The target is a TetR/AcrR family transcriptional regulator from Actinomycetes.

Target sequence: MAPERPRTPYDAASLVALAADVFTRRGYDGTSISDLARAAGLTKSSIYHHVEGKEHLLRLALERALDPLFAVLDEPQAREGAALARLEHVLRRQVEVLVRELPYVTLLLRVRGNTETERWALQRRREFDAVVAGLAREAAAEGDLRSDLDAALVARLVAGMTNSVVEWYRPAGQRAERGTRPGVQHLADTVVHLALDGWRAR

Starting minibinder sequence: MSEAFKEVLKLISENKDKDSLVLFSMYEDMGTVLVRDKKGKYQRFVIPDSKSILDYLENSKDVKLISAEEEGGFLIAVYRIKIKKR

Backbone model:
Amino acid sequence: MAPERPRTPYDAASLVALAADVFTRRGYDGTSISDLARAAGLTKSSIYHHVEGKEHLLRLALERALDPLFAVLDEPQAREGAALARLEHVLRRQVEVLVRELPYVTLLLRVRGNTETERWALQRRREFDAVVAGLAREAAAEGDLRSDLDAALVARLVAGMTNSVVEWYRPAGQRAERGTRPGVQHLADTVVHLALDGWRAR
Amino acid sequence: MSEAFKEVLKLISENKDKDSLVLFSMYEDMGTVLVRDKKGKYQRFVIPDSKSILDYLENSKDVKLISAEEEGGFLIAVYRIKIKKR
Repeated sequence: MAPERPRTPYDAASLVALAADVFTRRGYDGTSISDLARAAGLTKSSIYHHVEGKEHLLRLALERALDPLFAVLDEPQAREGAALARLEHVLRRQVEVLVRELPYVTLLLRVRGNTETERWALQRRREFDAVVAGLAREAAAEGDLRSDLDAALVARLVAGMTNSVVEWYRPAGQRAERGTRPGVQHLADTVVHLALDGWRAR
Repeated sequence: MSEAFKEVLKLISENKDKDSLVLFSMYEDMGTVLVRDKKGKYQRFVIPDSKSILDYLENSKDVKLISAEEEGGFLIAVYRIKIKKR
């Protein structure tokens, strides 16, 4: 006799976490409410008590990534001082958010734009990246970044490097191979140093 | 001028003494603006009259363009609110 799987008390947040994992593994289009119910150990009716449907779950999961990313831009250190210092702060905090919200950021980076919700998320991704690139151009205009590099190209490469963390980073509580789980501070420092030491003026 | 457009103008004027970014984006004719409120938090507005607000931002003495990109049908422009105006 197989033991019954314990039912965890599902609130909206835990259901959103499960949905993010399933959407990432199977693709959003390939996931039904029945698949989510099966993965959660719930009925479809129980899922509908929490959310309006799978697109609503997708929106909530994407907000779990987007909201803290945009909150970094609202921090005093992202608003005050020289643009280079603000850019450094944003890049460091972006790494910390990526690690903290890894399942949701992974989903955000994999959306395809097949639905209104996914197109909204793609627009929000580009908005965040554009604010960061705007900070970089402002730092260059202030004389703090070298003028012989294409700032748009460097910003695009830095975004790619930062986002690559979702492809290999393993959160706490998982078995980790050597070098796959640096401390968050060390990882953030490494990203900032790689991004900015070759880009600073002088 | 739409209500969203008016609200964006209000927030830009309220932030004249602060170092703030204004971001305009448009994808498949869906225009949005990000601008900080009085508490410094970015607010996102869907702008029905997106070409009109883009024209305003491009010609305004209240903001300075710092970057613009157009790629894959996606237009995005970032402005800095000017601290002082003559």

All structures here are computed, and every verdict on binding comes from a prediction about the interface, not a measurement.

## Candidate 1

Q: What does Arg36Ile + Glu71Phe do to the starting binder, our first reference?

A: It brings a large predicted loss. The binder's Arg36, on strand 2, forms a salt bridge with target Asp74 and a hydrogen bond to the backbone of target Leu73. Its Glu71, on strand 4, pairs with target Arg156. Hydrophobic side chains can make none of these bonds, which may be why no reliable complex emerges.

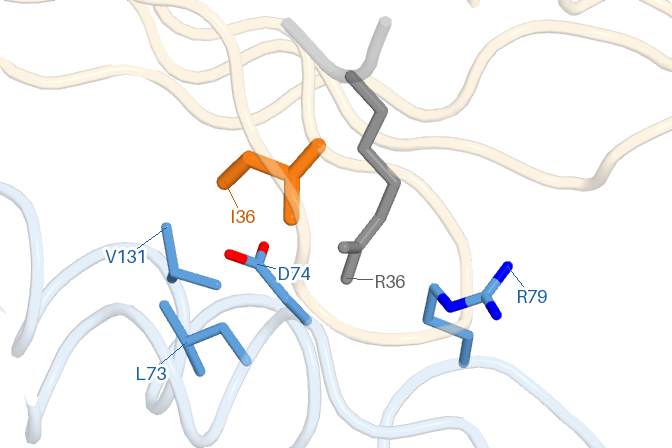
Arg36Ile is overlaid on the reference pose near target Leu73, Asp74 and Arg79, with the old side chain gray, the new one orange and target residues blue. Throughout, dashed lines are the polar contacts of just the one model drawn; the description keeps to bonds found in a majority of the models.

## Candidate 2

Q: How does Arg36Ser + Glu69Ile compare?

A: Computed binding goes down sharply, and the binder's placement becomes uncertain. Serine is polar but lacks the reach and charge that Arg36 offers target Asp74. Glu69, on binder strand 4, only grazes target Ala152 and Arg156. Losing Arg36 is the likelier cause, though neither candidate tests it alone.

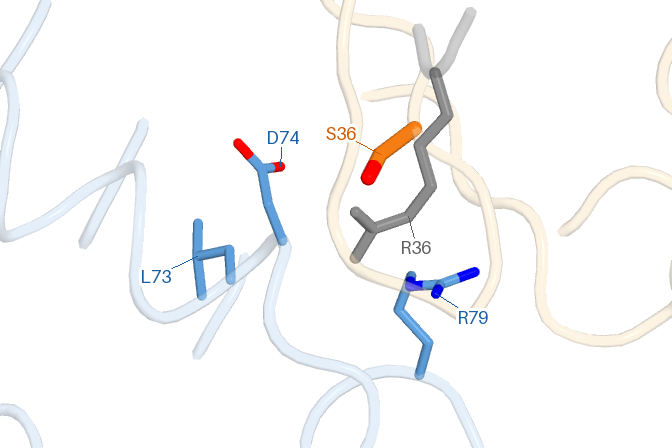
Arg36Ser is overlaid on the reference pose beside target Leu73, Asp74 and Arg79.

## Candidate 3

Q: What happens with Leu23Lys + Glu69Trp?

A: The pair is predicted to be very damaging. Leu23, on binder strand 1, rests against target Glu127, Ala130 and Val131. Lysine would bring a charge to this partly nonpolar patch, while tryptophan adds bulk at the interface's edge. Either could explain the lack of a dependable pose.

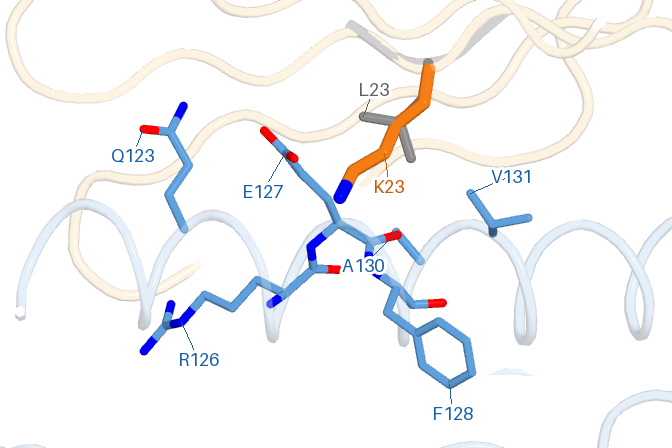
Leu23Lys is superimposed on the reference pose near target Glu127, Ala130 and Val131.

## Candidate 4

Q: What is the effect of Leu21Glu?

A: Predicted affinity increases. On binder strand 1, Leu21 only brushes target Val131 and Glu138, whereas glutamate forms a salt bridge with target Arg137. An underused hydrophobic side chain thus gains a charged partner, the probable source of the benefit. Other contacts shift too: binder Arg36 pairs with target Glu138, and binder Asp19 loses its bridge to target Arg86. This candidate becomes the reference.

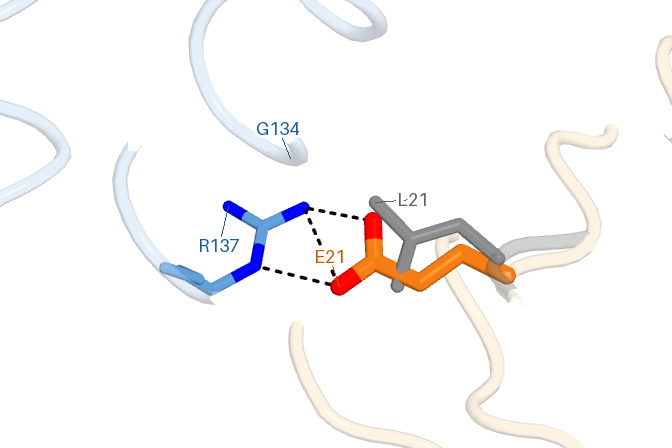
Leu21Glu appears near target Gly134 and Arg137, with the old binder laid onto the new pose.

## Candidate 5

Q: How does Leu23Ile + Gly31Ser fare?

A: The result is a predicted gain, and both changes are carried forward. Binder Leu23 lies against target Glu127 and Ala130, while isoleucine covers Ala130 and Val131. Its branching near the backbone suits a strand and may fit this nonpolar pair better. Position 31, on binder strand 2, has no lasting target contact either way, but its contribution cannot be separated.

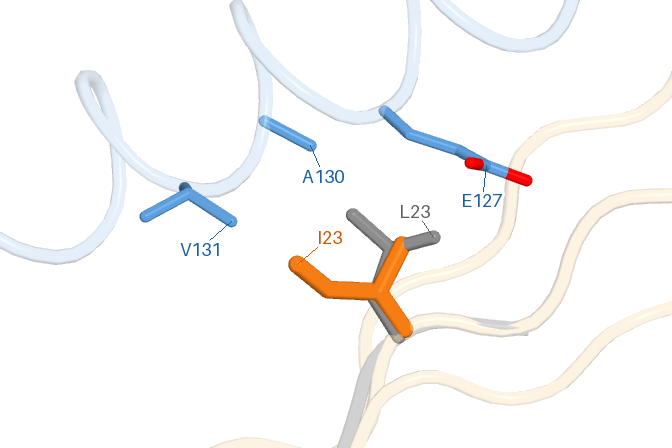
Leu23Ile is shown with target Glu127, Ala130 and Val131.

## Candidate 6

Q: What follows from Phe74Arg + Arg80His, both on binder strand 5?

A: Predicted affinity is much lower. Phe74 packs against target Arg119, Leu122 and Arg126, but arginine makes only glancing contact with the last two. It probably gives up useful packing while placing a positive charge among others. His80 has no steady target contact, and any relief from removing Arg80's charge near target Arg137 fails to compensate.

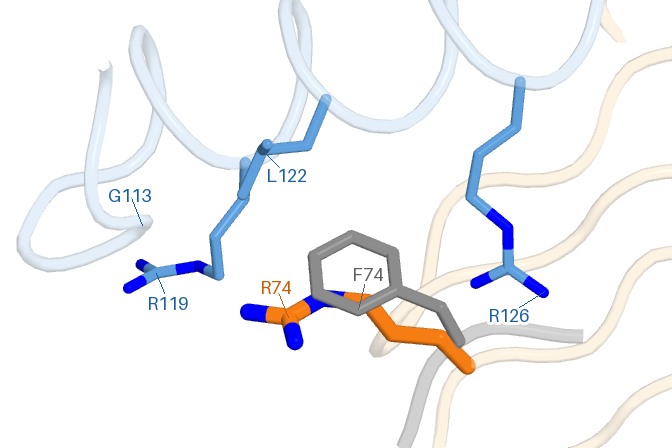
Phe74Arg is shown with target Arg119, Leu122 and Arg126.

## Candidate 7

Q: What does Arg44Tyr + Leu54Lys do?

A: Computed binding goes down. Arg44, on binder strand 3, lies along target Arg124 despite their like charges and forms a salt bridge with target Glu127. Tyrosine keeps the packing but loses the bridge, and binder Ser25 loses a hydrogen bond to target Gln123. Those bonds plausibly matter, although position 54, on binder helix 2 and off the interface, could affect the fold.

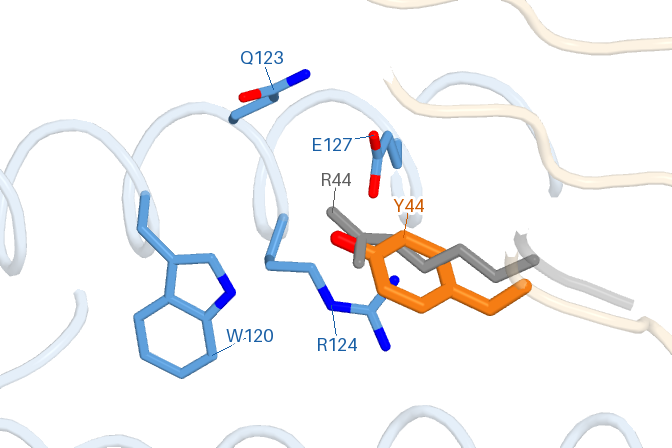
Arg44Tyr is shown among target Trp120, Gln123, Arg124 and Glu127.

## Candidate 8

Q: How does the binder respond to Ile81Thr?

A: There is a predicted loss. Neither side chain at this strand 5 position keeps contact with the target. Elsewhere, binder Lys41 leaves target Arg79, while binder Arg44 and Glu71 gain bonds to target Gln123 and Arg156. These mixed shifts do not explain the outcome, though threonine may support the binder's fold less well.

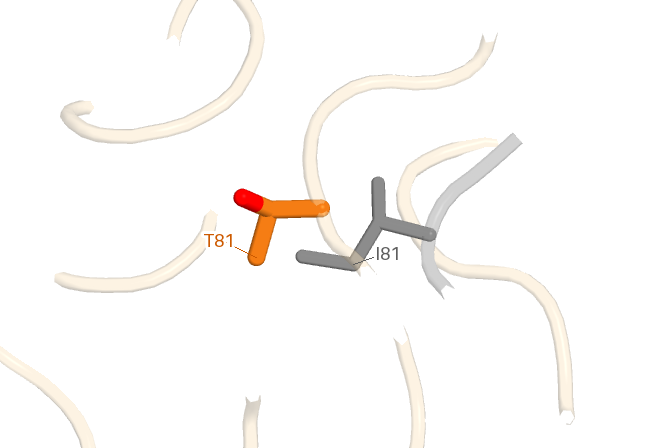
Ile81Thr is shown with no target residue close enough to draw.

## Candidate 9

Q: What comes of Glu21Ala + Ile23Leu on binder strand 1?

A: Predicted affinity decreases steeply. Alanine forfeits the salt bridge to target Arg137, and leucine shifts from target Val131 back toward Glu127. Binder Ile66 also loses its packing against target Arg137. The result agrees with candidates 4 and 5, but cannot divide the cost between the two changes.

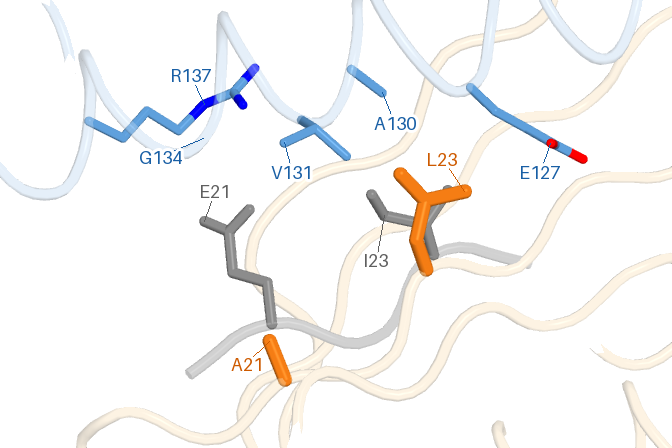
Glu21Ala + Ile23Leu is shown with target Glu127, Ala130, Val131 and Arg137.

## Candidate 10

Q: Where does Glu28Gln + Arg44Leu lead?

A: It leads to a large predicted loss, with no trustworthy arrangement of the two chains. Glu28, in a binder loop, has no regular target partner. Leucine at binder position 44 cannot pair with target Glu127, so that missing salt bridge is the main suspect.

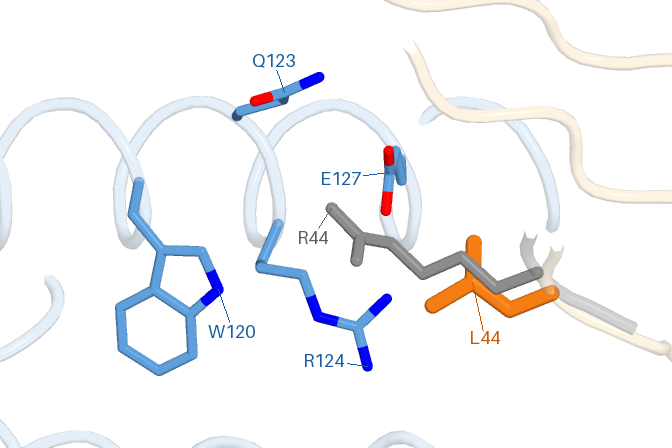
Arg44Leu is shown near target Gln123, Arg124 and Glu127.

## Candidate 11

Q: What is the outcome of Thr32Ala + Tyr42Leu?

A: The combination is predicted to be advantageous and becomes the reference. On binder strand 3, Tyr42 contacts target Val131, whereas Leu42 packs against target Phe70 and makes a backbone hydrogen bond to target Asp74. Binder Arg36 also regains its salt bridge to that aspartate. On strand 2, Ala32 gives up threonine's hydrogen bond to target Glu127. The smaller side chains may let the sheet settle closer, though neither earns the credit alone.

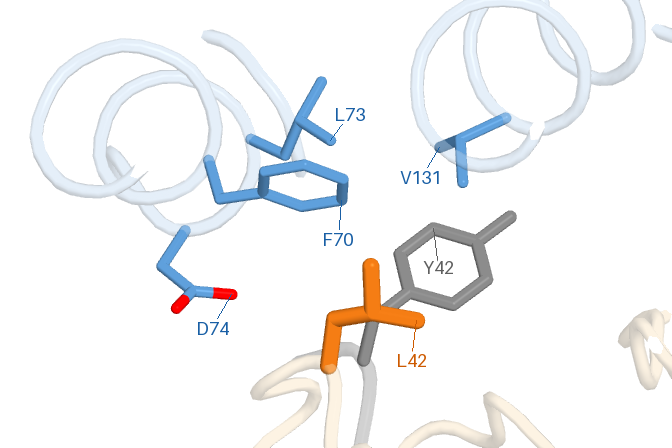
Tyr42Leu is shown with target Phe70, Leu73, Asp74 and Val131.

## Candidate 12

Q: What about Met26Ala + Glu71Asp?

A: The pair is predicted to be tolerated, with no clear gain, so the reference stays. Position 26, on binder strand 1, only skims target Gln123 with either side chain. Binder Glu71 now pairs with target Arg126, and the shorter aspartate keeps that salt bridge, suggesting that either acid serves.

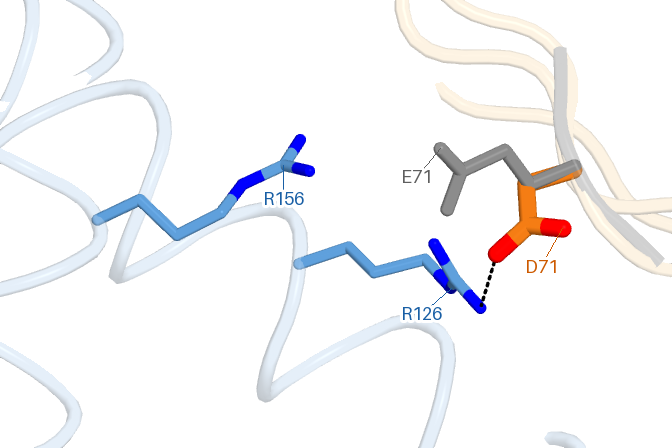
Glu71Asp is shown with target Arg126 and Arg156.

## Candidate 13

Q: How does Arg44Phe perform on its own?

A: Computed binding falls a long way, and no convincing complex forms. This isolates binder position 44: phenylalanine offers a surface for target Arg124 but no charge for target Glu127. Tyrosine, leucine and phenylalanine all appear in predicted losses, so the salt bridge seems to outweigh the repulsion between the arginines.

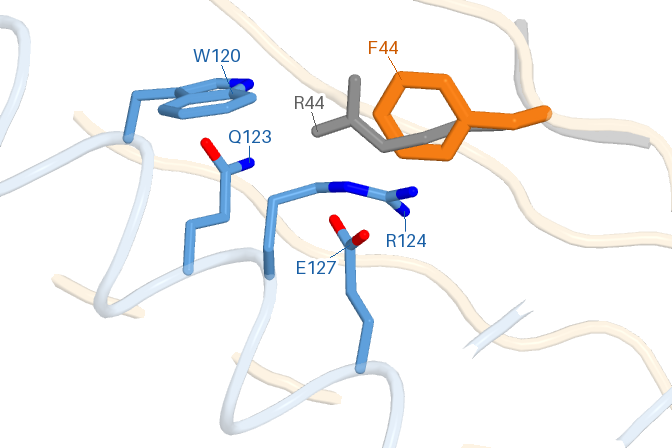
Arg44Phe is overlaid on the reference pose near target Gln123, Arg124 and Glu127.

## Candidate 14

Q: What does Ile53Leu do?

A: Predicted affinity is about the same, and the change is not kept. This conservative swap on binder helix 2 is away from the target. Binder Ile76 loses its packing against target Glu127, apparently at little cost.

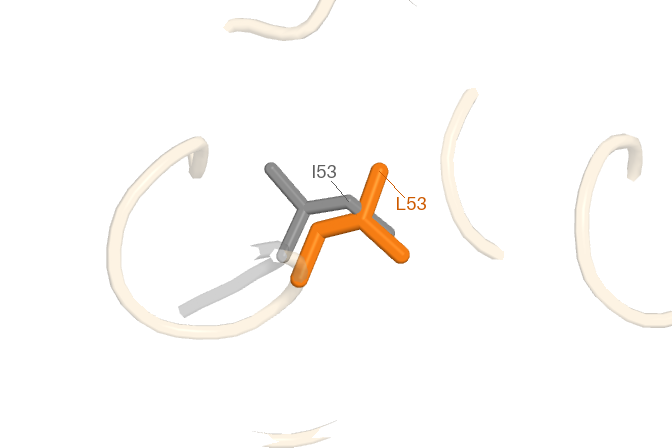
Ile53Leu is shown with no target residue within drawing distance.

## Candidate 15

Q: How does Ile23Thr + Met30Gln turn out?

A: Computed binding holds roughly level, so the reference stands. Binder Thr23 keeps isoleucine's branched shape but touches target Ala130 and Val131 only lightly. On binder strand 2, Met30's backbone hydrogen bond to target Gln123 gives way to a hydrogen bond from Gln30 to target Glu116. The changes may each be harmless or may offset one another.

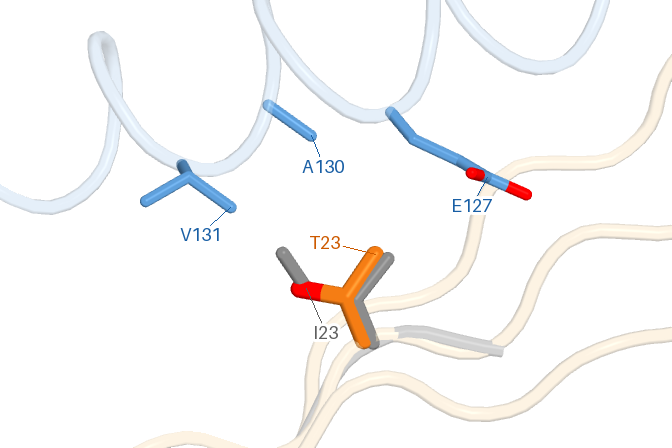
Ile23Thr is shown beside target Glu127, Ala130 and Val131.

## Candidate 16

Q: What results from Leu42Ala + Phe74Lys?

A: Predicted affinity is far lower, and the binding position is unresolved. Alanine is probably too small to replace binder Leu42 against target Phe70. Lysine replaces the binder ring lying against target Arg119, Leu122, Gln123 and Arg126, again putting a positive charge among arginines. Either change could be responsible.

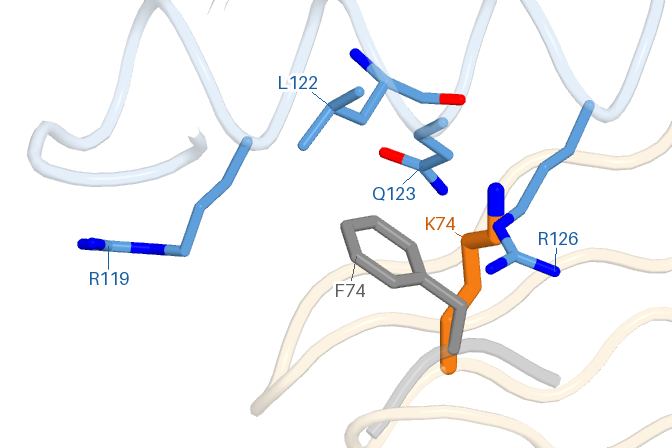
Phe74Lys is superimposed on the reference pose among target Arg119, Leu122, Gln123 and Arg126.

## Candidate 17

Q: What is the effect of Ile23Ser + Ser25Asn on binder strand 1?

A: It is predicted to be severely damaging, leaving no well-defined complex. Serine at position 23 offers little surface to target Ala130 and Val131. Binder Ser25 hydrogen-bonds to target Gln123 and Glu127, and the larger asparagine may not fit there. The two effects cannot be told apart.

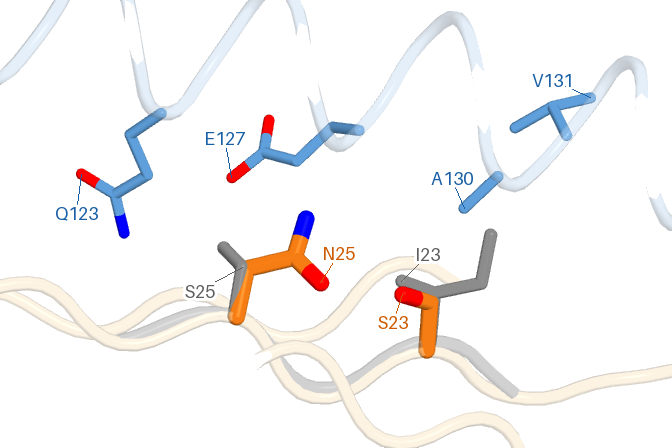
Ile23Ser + Ser25Asn is overlaid on the reference pose near target Gln123, Glu127, Ala130 and Val131.

## What this target wants

The best design is candidate 11, which carries Leu21Glu + Leu23Ile + Gly31Ser + Thr32Ala + Tyr42Leu. Its predicted affinity is far higher than the starting binder's, and its interface is modelled with confidence.

Final sequence: MSEAFKEVLKLISENKDKDSEVIFSMYEDMSAVLVRDKKGKLQRFVIPDSKSILDYLENSKDVKLISAEEEGGFLIAVYRIKIKKR

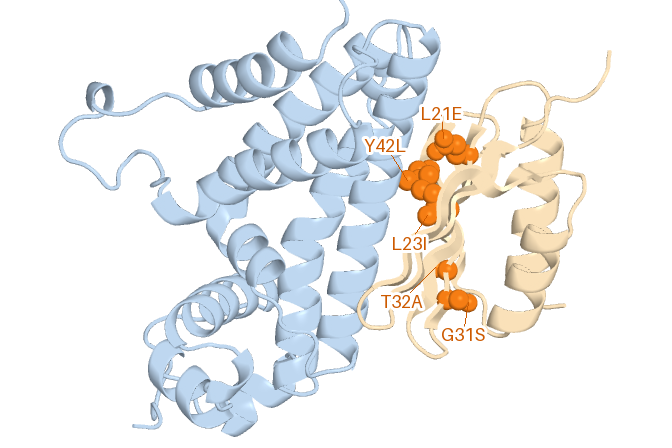
The final complex shows the target in pale blue, the binder in pale orange and the side chains that differ from the start as orange spheres.

The predictions favor a binder sheet laid across the target's helices, with complementary charges around compact hydrophobic contacts. The clearest evidence, from single changes, supports Glu21 facing target Arg137 and Arg44 facing target Glu127.

Paired changes give less certain support to the rest. They favor binder Arg36 for target Asp74, either acid at position 71 for target Arg126, and a small polar Ser25 for target Gln123 and Glu127. For packing, they favor a branched side chain such as Ile23 against target Ala130 and Val131, Leu42 against target Phe70, and Phe74 against target Leu122 and its neighboring arginines.

On the binder, the predictions argue against removing the charge at 21, 36 or 44, placing a positive charge at 23 or 74, and shrinking 23 to serine or 42 to alanine. Positions away from the target also need care: Ile53Leu is predicted to be tolerated, but Ile81Thr lowers computed binding.